# Side-chain edits in a minibinder against a Longimicrobium BIG2 domain-containing protein

The binder covers a proline-rich loop and neighbouring strands of a BIG2 domain-containing protein from Longimicrobium. The structures and every effect on binding described here are a model's best estimates, not measurements.

Target sequence: MQRRTRWTALLLTAAVTAGGAAACGDPLRPYPQFTINPRAVNVARGATVPVKIVLAGPNKSESWTVESGNPAVATVVQTETGATVSGASTGSTRLYVVTRTEGFGTVRDSATINVAP

Starting binder, 93 residues: SKLRTLKVEITLADGTKTTETVVAKDNQLDADVWKKVLRMLKNAKLKAGDVVTVRFLDDKNNAVLVMTGELLASGKMRFENVAGGATMEDPLN

The predicted pose of the binder on its target:
């Protein structure tokens, strides 16, 4: 009886291990994350390119804002699906994205911007 | 819902370690887990500029998430996954 009971417990442990294996396929998420595509934005001087920004994770009705690290190099304008990046002068800067999500603090991310001559 | 029992281990700059048990639901750290982490850090009496390591360990003591935390001059903690990605800032009070 005790051996059969321990065997039943081992089956439950194996089921938990199998569930754990499935959980290993889903990484542990500490807070919501931005998906920024592309993460390296290449734009010619005088040109404009789009960037897709998605906030993924457990959040509701959260908004985010965008900012250029150096508007003299590149300007950014928020859109419904992300941002547009316009090259002003040859150089490099960053596109910054920031939000506050329910139940978590302020989440920040960024992408590089390279402006070609 | 999938529950996962983990240990959160905080290592201070001087090597001091504190550990608490937490439960992650659906492989996410919810607000209750984060409140416990922030309480542990508040109890550690950090100074601005102090950096900590936050490890989440499974039942075999494997680190399944490793983050660094820094207490900023503003009084907020800034967390970053050592694997990269977005950072998160939250008041420590």
């Amino acid at each position: 009886m005790q051996r059969r009971t321990r065997w039943t417990a081992l089956l439950l442990t194996a089921a938990v291990t199998a569930g754990g294996a499935a959980a290993c396929g889903d990484p542990l998420r500490p807070y919501p994350q931005f998906t920024i595509n592309p993460r390296a934005v290449n734009v010619a001087r005088g040109a404009t390119v789009p960037v897709k920004i998605v906030l993924a994770g457990p959040n509701k009705s959260e908004s985010w804002t965008v900012e250029s690290g150096n508007p003299a190099v590149a300007t950014v304008v928020q859109t419904e699906t992300g941002a547009t990046v316009s090259g002003a002068s040859t150089g490099s800067t960053r596109l910054y994205v920031v939000t506050r999500t329910e139940g978590f603090g302020t989440v920040r991310d960024s992408a590089t911007i390279n402006v070609a001559p | 819902s999938k529950l996962r029992t983990l240990k959160v281990e905080i290592t201070l700059a001087d090597g001091t370690k504190t550990t608490e048990t937490v439960v992650a639901k659906d492989n996410q750290l919810d607000a209750d887990v984060w409140k416990k982490v922030l309480r542990m850090l508040k109890n550690a009496k950090l100074k601005a500029g102090d950096v900590v390591t936050v490890r989440f360990l499974d039942d075999k003591n494997n680190a399944v998430l490793v983050m660094t935390g820094e207490l900023l001059a503003s009084g907020k903690m800034r967390f970053e996954n050592v694997a990269g990605g977005a950072t998160m800032e939250d008041p420590l009070n």

The target loop runs from D26 to P32. At the start, the binder meets it with a loop, a helix and several strands, while binder strand 6 pairs with target T106 and R108. Each candidate is made from, and compared with, the best design so far, called the baseline.

## 1. L6→Y/L29→T

L6→Y/L29→T leaves the binder weaker in the prediction and is not kept. In strand 1, binder Y6 still rests against target L28, as the leucine does. Binder loop residue L29 packs against target L28 and P30 and shares a backbone hydrogen bond with target R29, whereas T29 holds no lasting contact. The pose shifts, and although binder D30 and F56 find new contacts, N27 and W34 lose hydrogen bonds to the target backbone. Shorter, more polar threonine plausibly suits this hydrophobic spot poorly, but neither edit is tested alone.

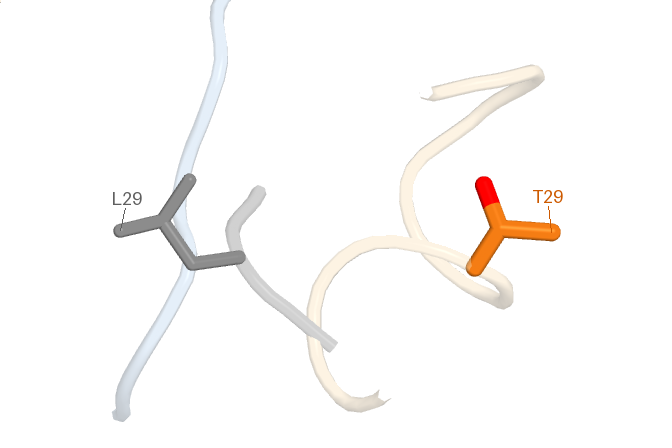
L29→T, with the old binder laid onto the new pose and no target residue near enough to draw; close-ups show old side chains in gray, new ones in orange and target residues in blue. Only one of the repeated predictions is pictured each time, with dashes for its possible hydrogen bonds; the text counts only contacts that most of the models share.

## 2. D90→V

Computed scoring places D90→V above the baseline, and the edit is carried forward. In binder strand 6, D90 lies against target G105, while V90 packs against target F104. Valine probably helps by offering the aromatic ring a nonpolar partner in place of a charge, and its branched side chain also suits a strand.

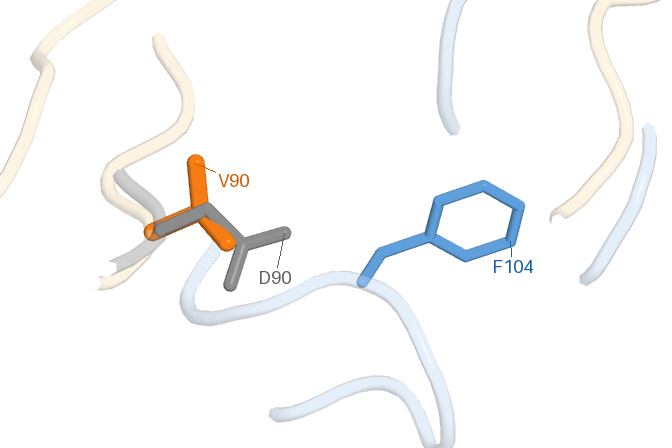
D90→V beside target F104, with the old binder laid onto the new pose.

## 3. Q28→W

Per the model, binding moves upward after Q28→W, and this candidate becomes the baseline. In the binder loop, Q28 touches only target P58. W28 keeps that contact and extends across target R29, Y31, P32, A56 and G57. The broad indole ring bridges separate stretches of the target chain, and covering their proline and aromatic surfaces likely explains the gain.

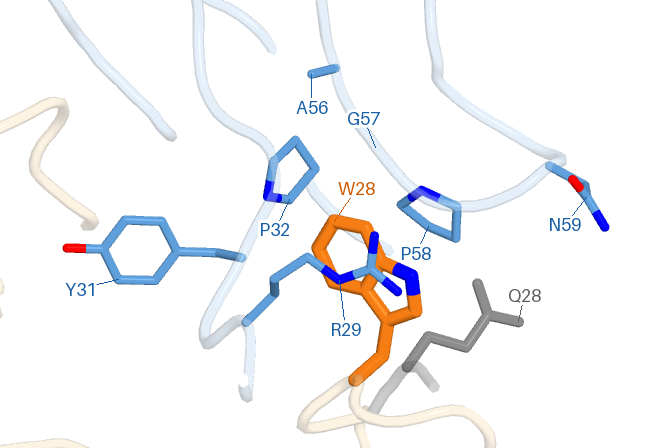
Q28→W with target R29, Y31, P32, A56, G57, P58 and N59.

## 4. W34→Y

W34→Y leaves a much weaker binder by prediction, and tryptophan stays. From helix 1, binder W34 hydrogen-bonds to the backbone of target P30 and packs against target P30, Y31 and F104. With tyrosine, the model cannot place the binder reliably. Tyrosine is also aromatic, but its smaller ring and differently placed donor probably cannot supply the packing and the hydrogen bond together.

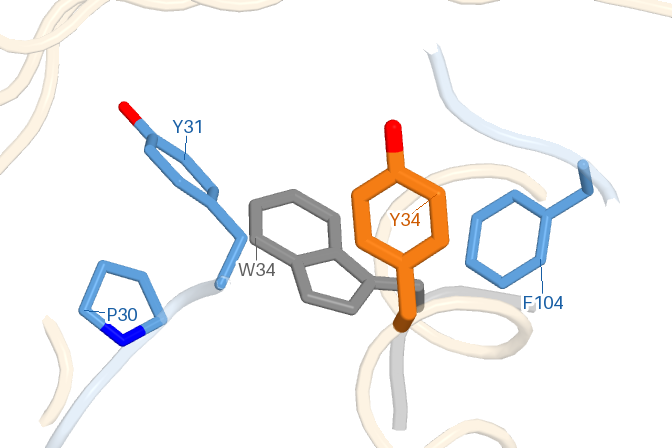
W34→Y with target P30, Y31 and F104, the variant laid onto the earlier design's pose.

## 5. R4→L

R4→L scores about level with the baseline in the model and is not adopted. Binder R4, in strand 1, only grazes target D26 and L28, and L4 has no persistent contact. The positive charge appears to contribute little despite the nearby aspartate.

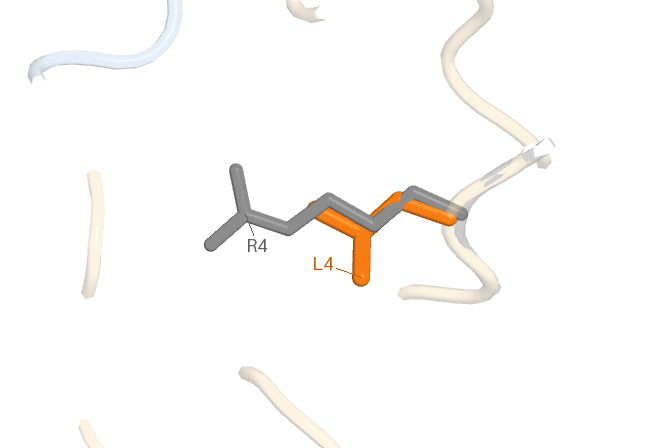
R4→L, with the old binder laid onto the new pose and no target residue near enough to draw.

## 6. R4→Q

Predicted binding moves neither up nor down to any clear degree after R4→Q, so the baseline stands. Glutamine also gives up the arginine's faint contact with target D26 and L28. Charged, nonpolar and neutral polar side chains fare alike, suggesting that binder position 4 is peripheral.

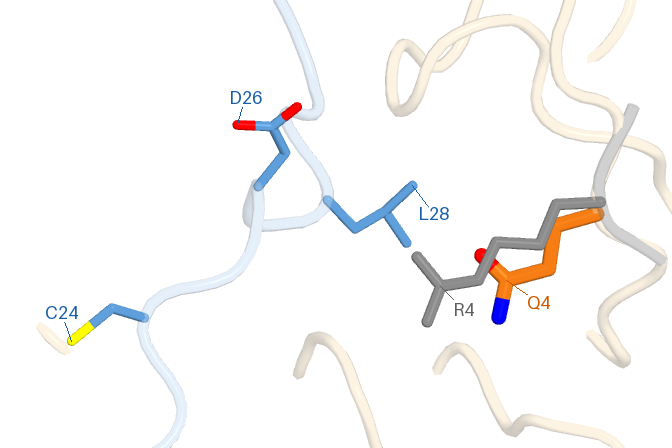
R4→Q with target C24, D26 and L28.

## 7. F79→H

F79→H is expected to leave the binder weaker and is dropped. In binder strand 5, both residues hydrogen-bond through their backbone to target Y31, and the candidate adds a contact between binder N27 and target L28. The contacts do not explain the decline. One possibility is that polar histidine supports the binder's own fold less well than phenylalanine.

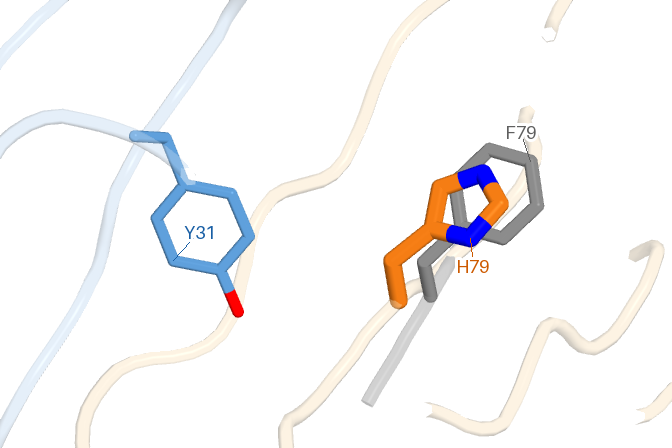
F79→H beside target Y31.

## 8. V51→T

Modelled scoring puts V51→T roughly level with the baseline, which is retained. Neither residue at this site in binder strand 3 engages the target consistently, and the two are similar in shape. Elsewhere, binder R4 bonds to the backbone of target D26, and binder N27 and V64 touch target L28, without a clear benefit.

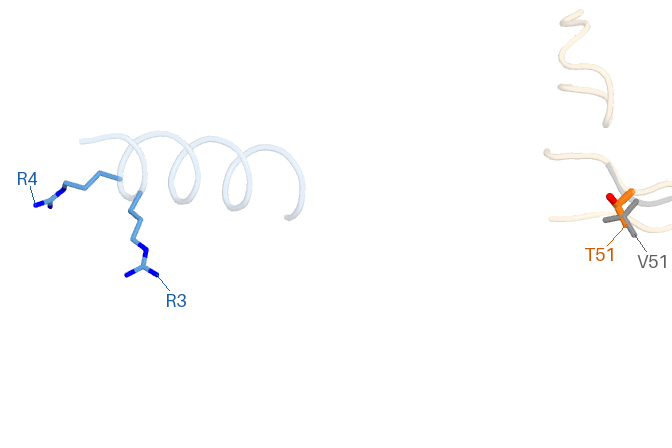
V51→T with target R3 and R4.

## 9. A86→L

According to the model, binding falls sharply after A86→L, and the edit is discarded. Binder A86, in the loop before strand 6, packs against target D109 and hydrogen-bonds through its backbone to target Y31. The leucine variant has no dependable pose. A bulky, branched side chain may crowd this spot and disturb the adjacent strand pairing.

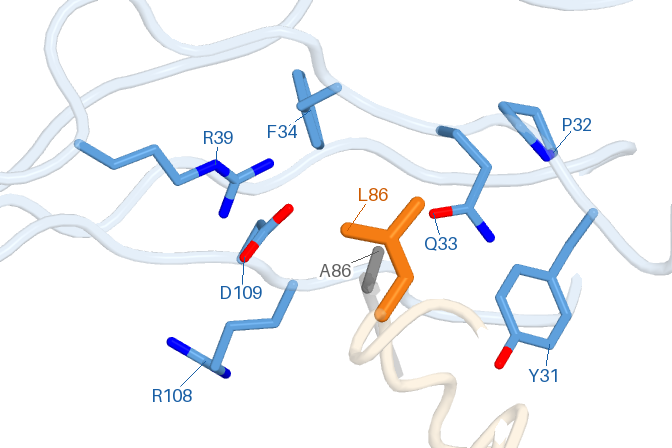
A86→L with target Y31, P32, Q33, F34, R39, R108 and D109, the variant laid onto the earlier design's pose.

## 10. N62→V

N62→V leaves a binder predicted to be about equally good, and it is not kept. This binder loop position makes no stable contact with either side chain, so the added hydrophobic surface has no evident partner. A hydrogen bond from binder R4 to the backbone of target D26 appears again, with no clear effect.

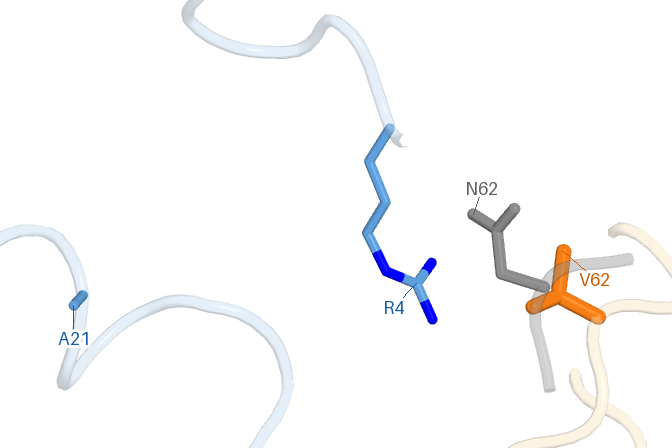
N62→V with target R4 and A21.

## 11. D26→M

Computed scoring ranks D26→M below the baseline, so aspartate remains. Binder loop residue D26 hydrogen-bonds through its backbone to target R29, whereas M26 merely brushes target L28. Binder L6 also loses its contact with target L28, although binder N81 gains a backbone hydrogen bond to target Y31. Because the lost bond comes from the main chain, methionine may act by changing the shape of the loop.

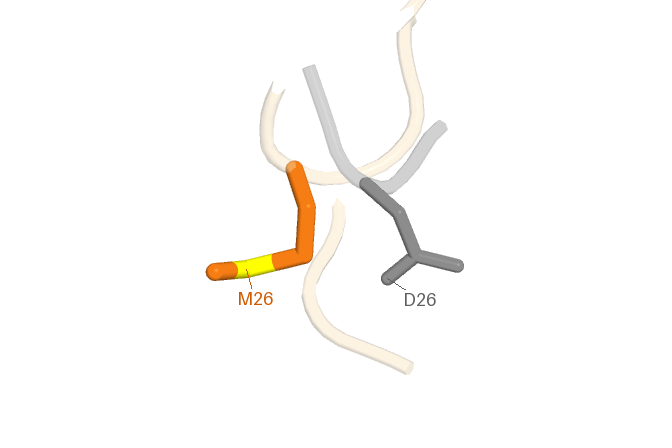
D26→M, with no target residue near enough to draw.

## 12. M88→A

Per the model, binding stays about where it is after M88→A, and the baseline is unchanged. In binder strand 6, M88 packs against target Y31, T101, G105 and V107. A88 keeps Y31 and picks up F104 while losing the rest. The methionine's reach thus seems dispensable, perhaps because backbone pairing on either side holds the strand in place.

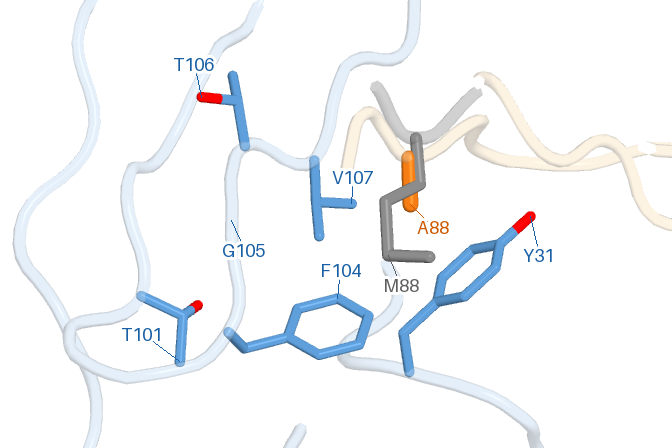
M88→A with target Y31, T101, F104, G105, T106 and V107.

## 13. D32→S/A86→P

D32→S/A86→P leaves the binder stronger in the prediction, and both edits are carried forward. Binder position 32, in helix 1, has no regular target contact before or after. Binder P86 keeps the alanine's backbone hydrogen bond to target Y31 and its packing against D109, and adds packing against Q33. Binder N27 also gains contact with target L28. Compact proline may fill the space and stiffen the loop without the crowding inferred for leucine, though its effect cannot be separated from that of D32→S.

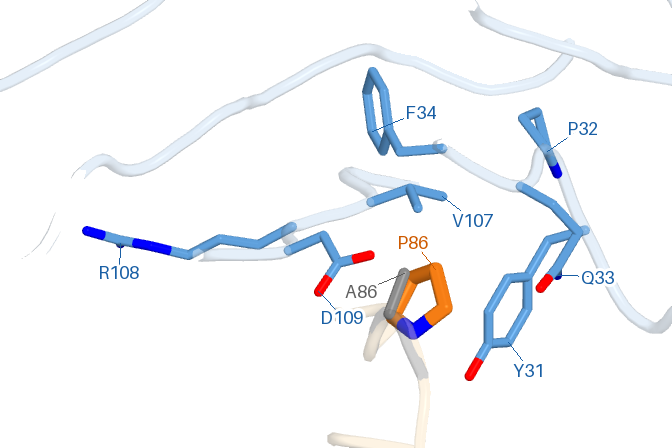
A86→P with target Y31, P32, Q33, F34, V107, R108 and D109.

## 14. W28→V/M67→L

Scoring in the model places W28→V/M67→L far below the baseline, and the pair is rejected. Binder V28 keeps only target P58 from the broad patch under the tryptophan. In strand 4, binder M67 packs against target P30 and Y31, but L67 makes no sustained contact. Binder A31 also loses target E102 and binder W34 loses target Y31, while binder P86 gains target V107. Both replacements have less reach and probably leave the target loop poorly covered. This agrees with candidate 3, but the loss cannot be divided between the edits.

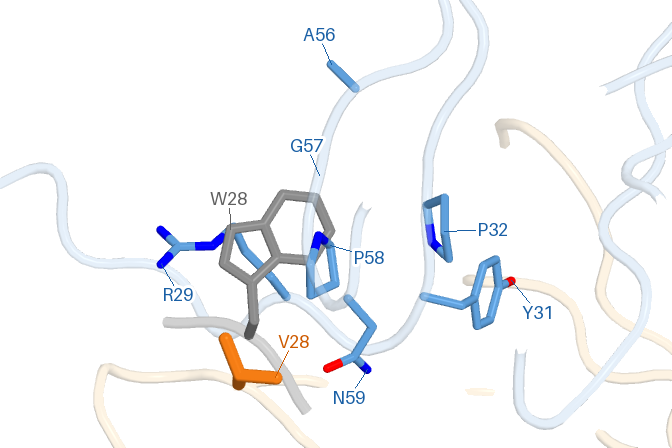
W28→V with target R29, Y31, P32, A56, G57, P58 and N59.

## 15. E89→K

Predicted binding moves steeply downward after E89→K, so glutamate is retained. Binder E89, in strand 6, pairs through its backbone with target T106, and the lysine variant yields no trustworthy pose. Repulsion from target R108 is a plausible cause, since E89 forms a salt bridge with it in the starting design. That bridge is not seen in the present baseline, so the explanation is tentative.

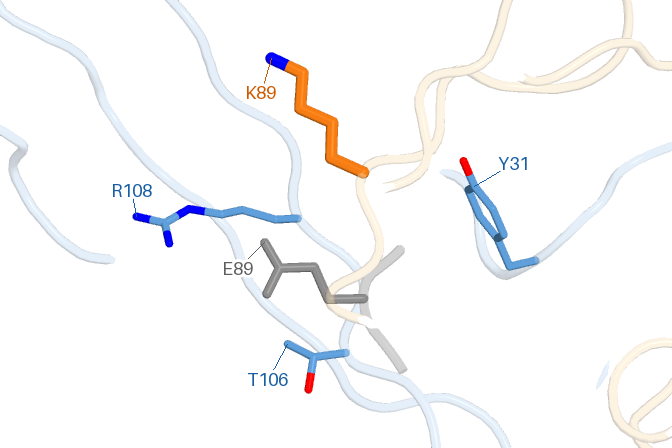
E89→K with target Y31, T106 and R108, the variant laid onto the earlier design's pose.

## 16. P86→N

P86→N leaves a weaker binder according to the model, and proline stays. Binder N86 retains the contacts with target Y31, Q33 and D109, adds packing against target F34, and hydrogen-bonds to the F34 backbone and to D109. However, binder A31 loses its hold on target E102 and F104. The new bonds may not repay the cost of burying a polar group and loosening the loop. As with leucine, a side chain that projects farther seems to fit less well.

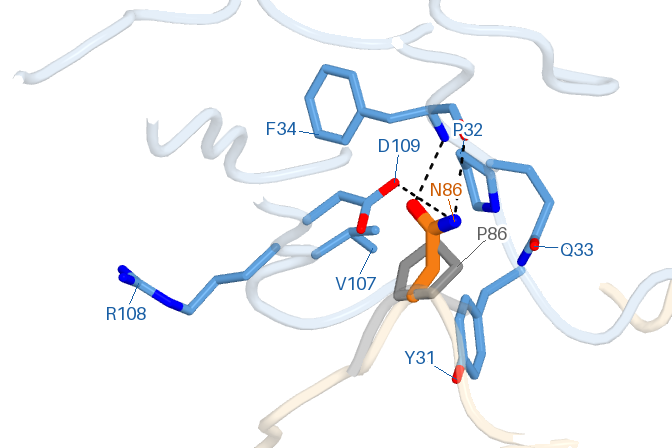
P86→N with target Y31, P32, Q33, F34, V107, R108 and D109.

## 17. N27→Q

Computed scoring finds N27→Q about level with the baseline, and it is not adopted. Binder loop residue N27 packs against target L28, while the longer Q27 packs against target D26 and hydrogen-bonds to its backbone. Both keep the backbone pairing with target R29, which probably matters more than the choice of amide.

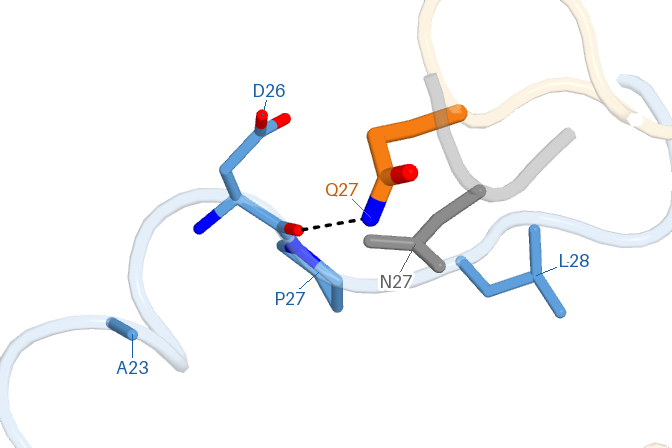
N27→Q with target A23, D26, P27 and L28.

## The best design and what the target favors

The best design is candidate 13, which carries Q28→W/D32→S/A86→P/D90→V. It is predicted to bind far better than the start, and its interface is modelled with confidence.

Final binder: SKLRTLKVEITLADGTKTTETVVAKDNWLDASVWKKVLRMLKNAKLKAGDVVTVRFLDDKNNAVLVMTGELLASGKMRFENVAGGPTMEVPLN

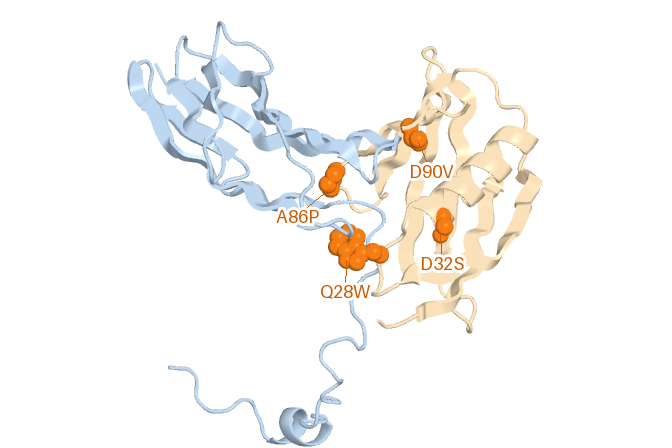
The whole final complex, with the target in pale blue, the binder in pale orange and side chains that differ from the start as orange spheres.

The predictions favor broad nonpolar coverage of the target's proline-rich loop. Binder position 28 does best with tryptophan spanning target Y31, P32 and P58, and position 34 with tryptophan that bonds to the target P30 backbone and reaches F104. Binder L6, L29, F56, L65 and M67 form a hydrophobic surface around target L28 and P30, although the edits to L6, L29 and M67 are tested only in pairs.

Backbone hydrogen bonds tie binder positions 27 and 29 to target R29, and positions 87 and 89 to target R108 and T106. Around the binder's paired strand, the predictions favor compact proline or alanine at 86, glutamate over lysine at 89, and nonpolar valine at 90 against target F104. Binder positions 4, 27, 51, 62 and 88 tolerate the substitutions tried.

The predictions argue against shrinking either tryptophan, putting leucine or asparagine at binder position 86, placing a positive charge at 89, and introducing F79→H or D26→M. Added contacts alone do not ensure better predicted binding, particularly when others are lost elsewhere.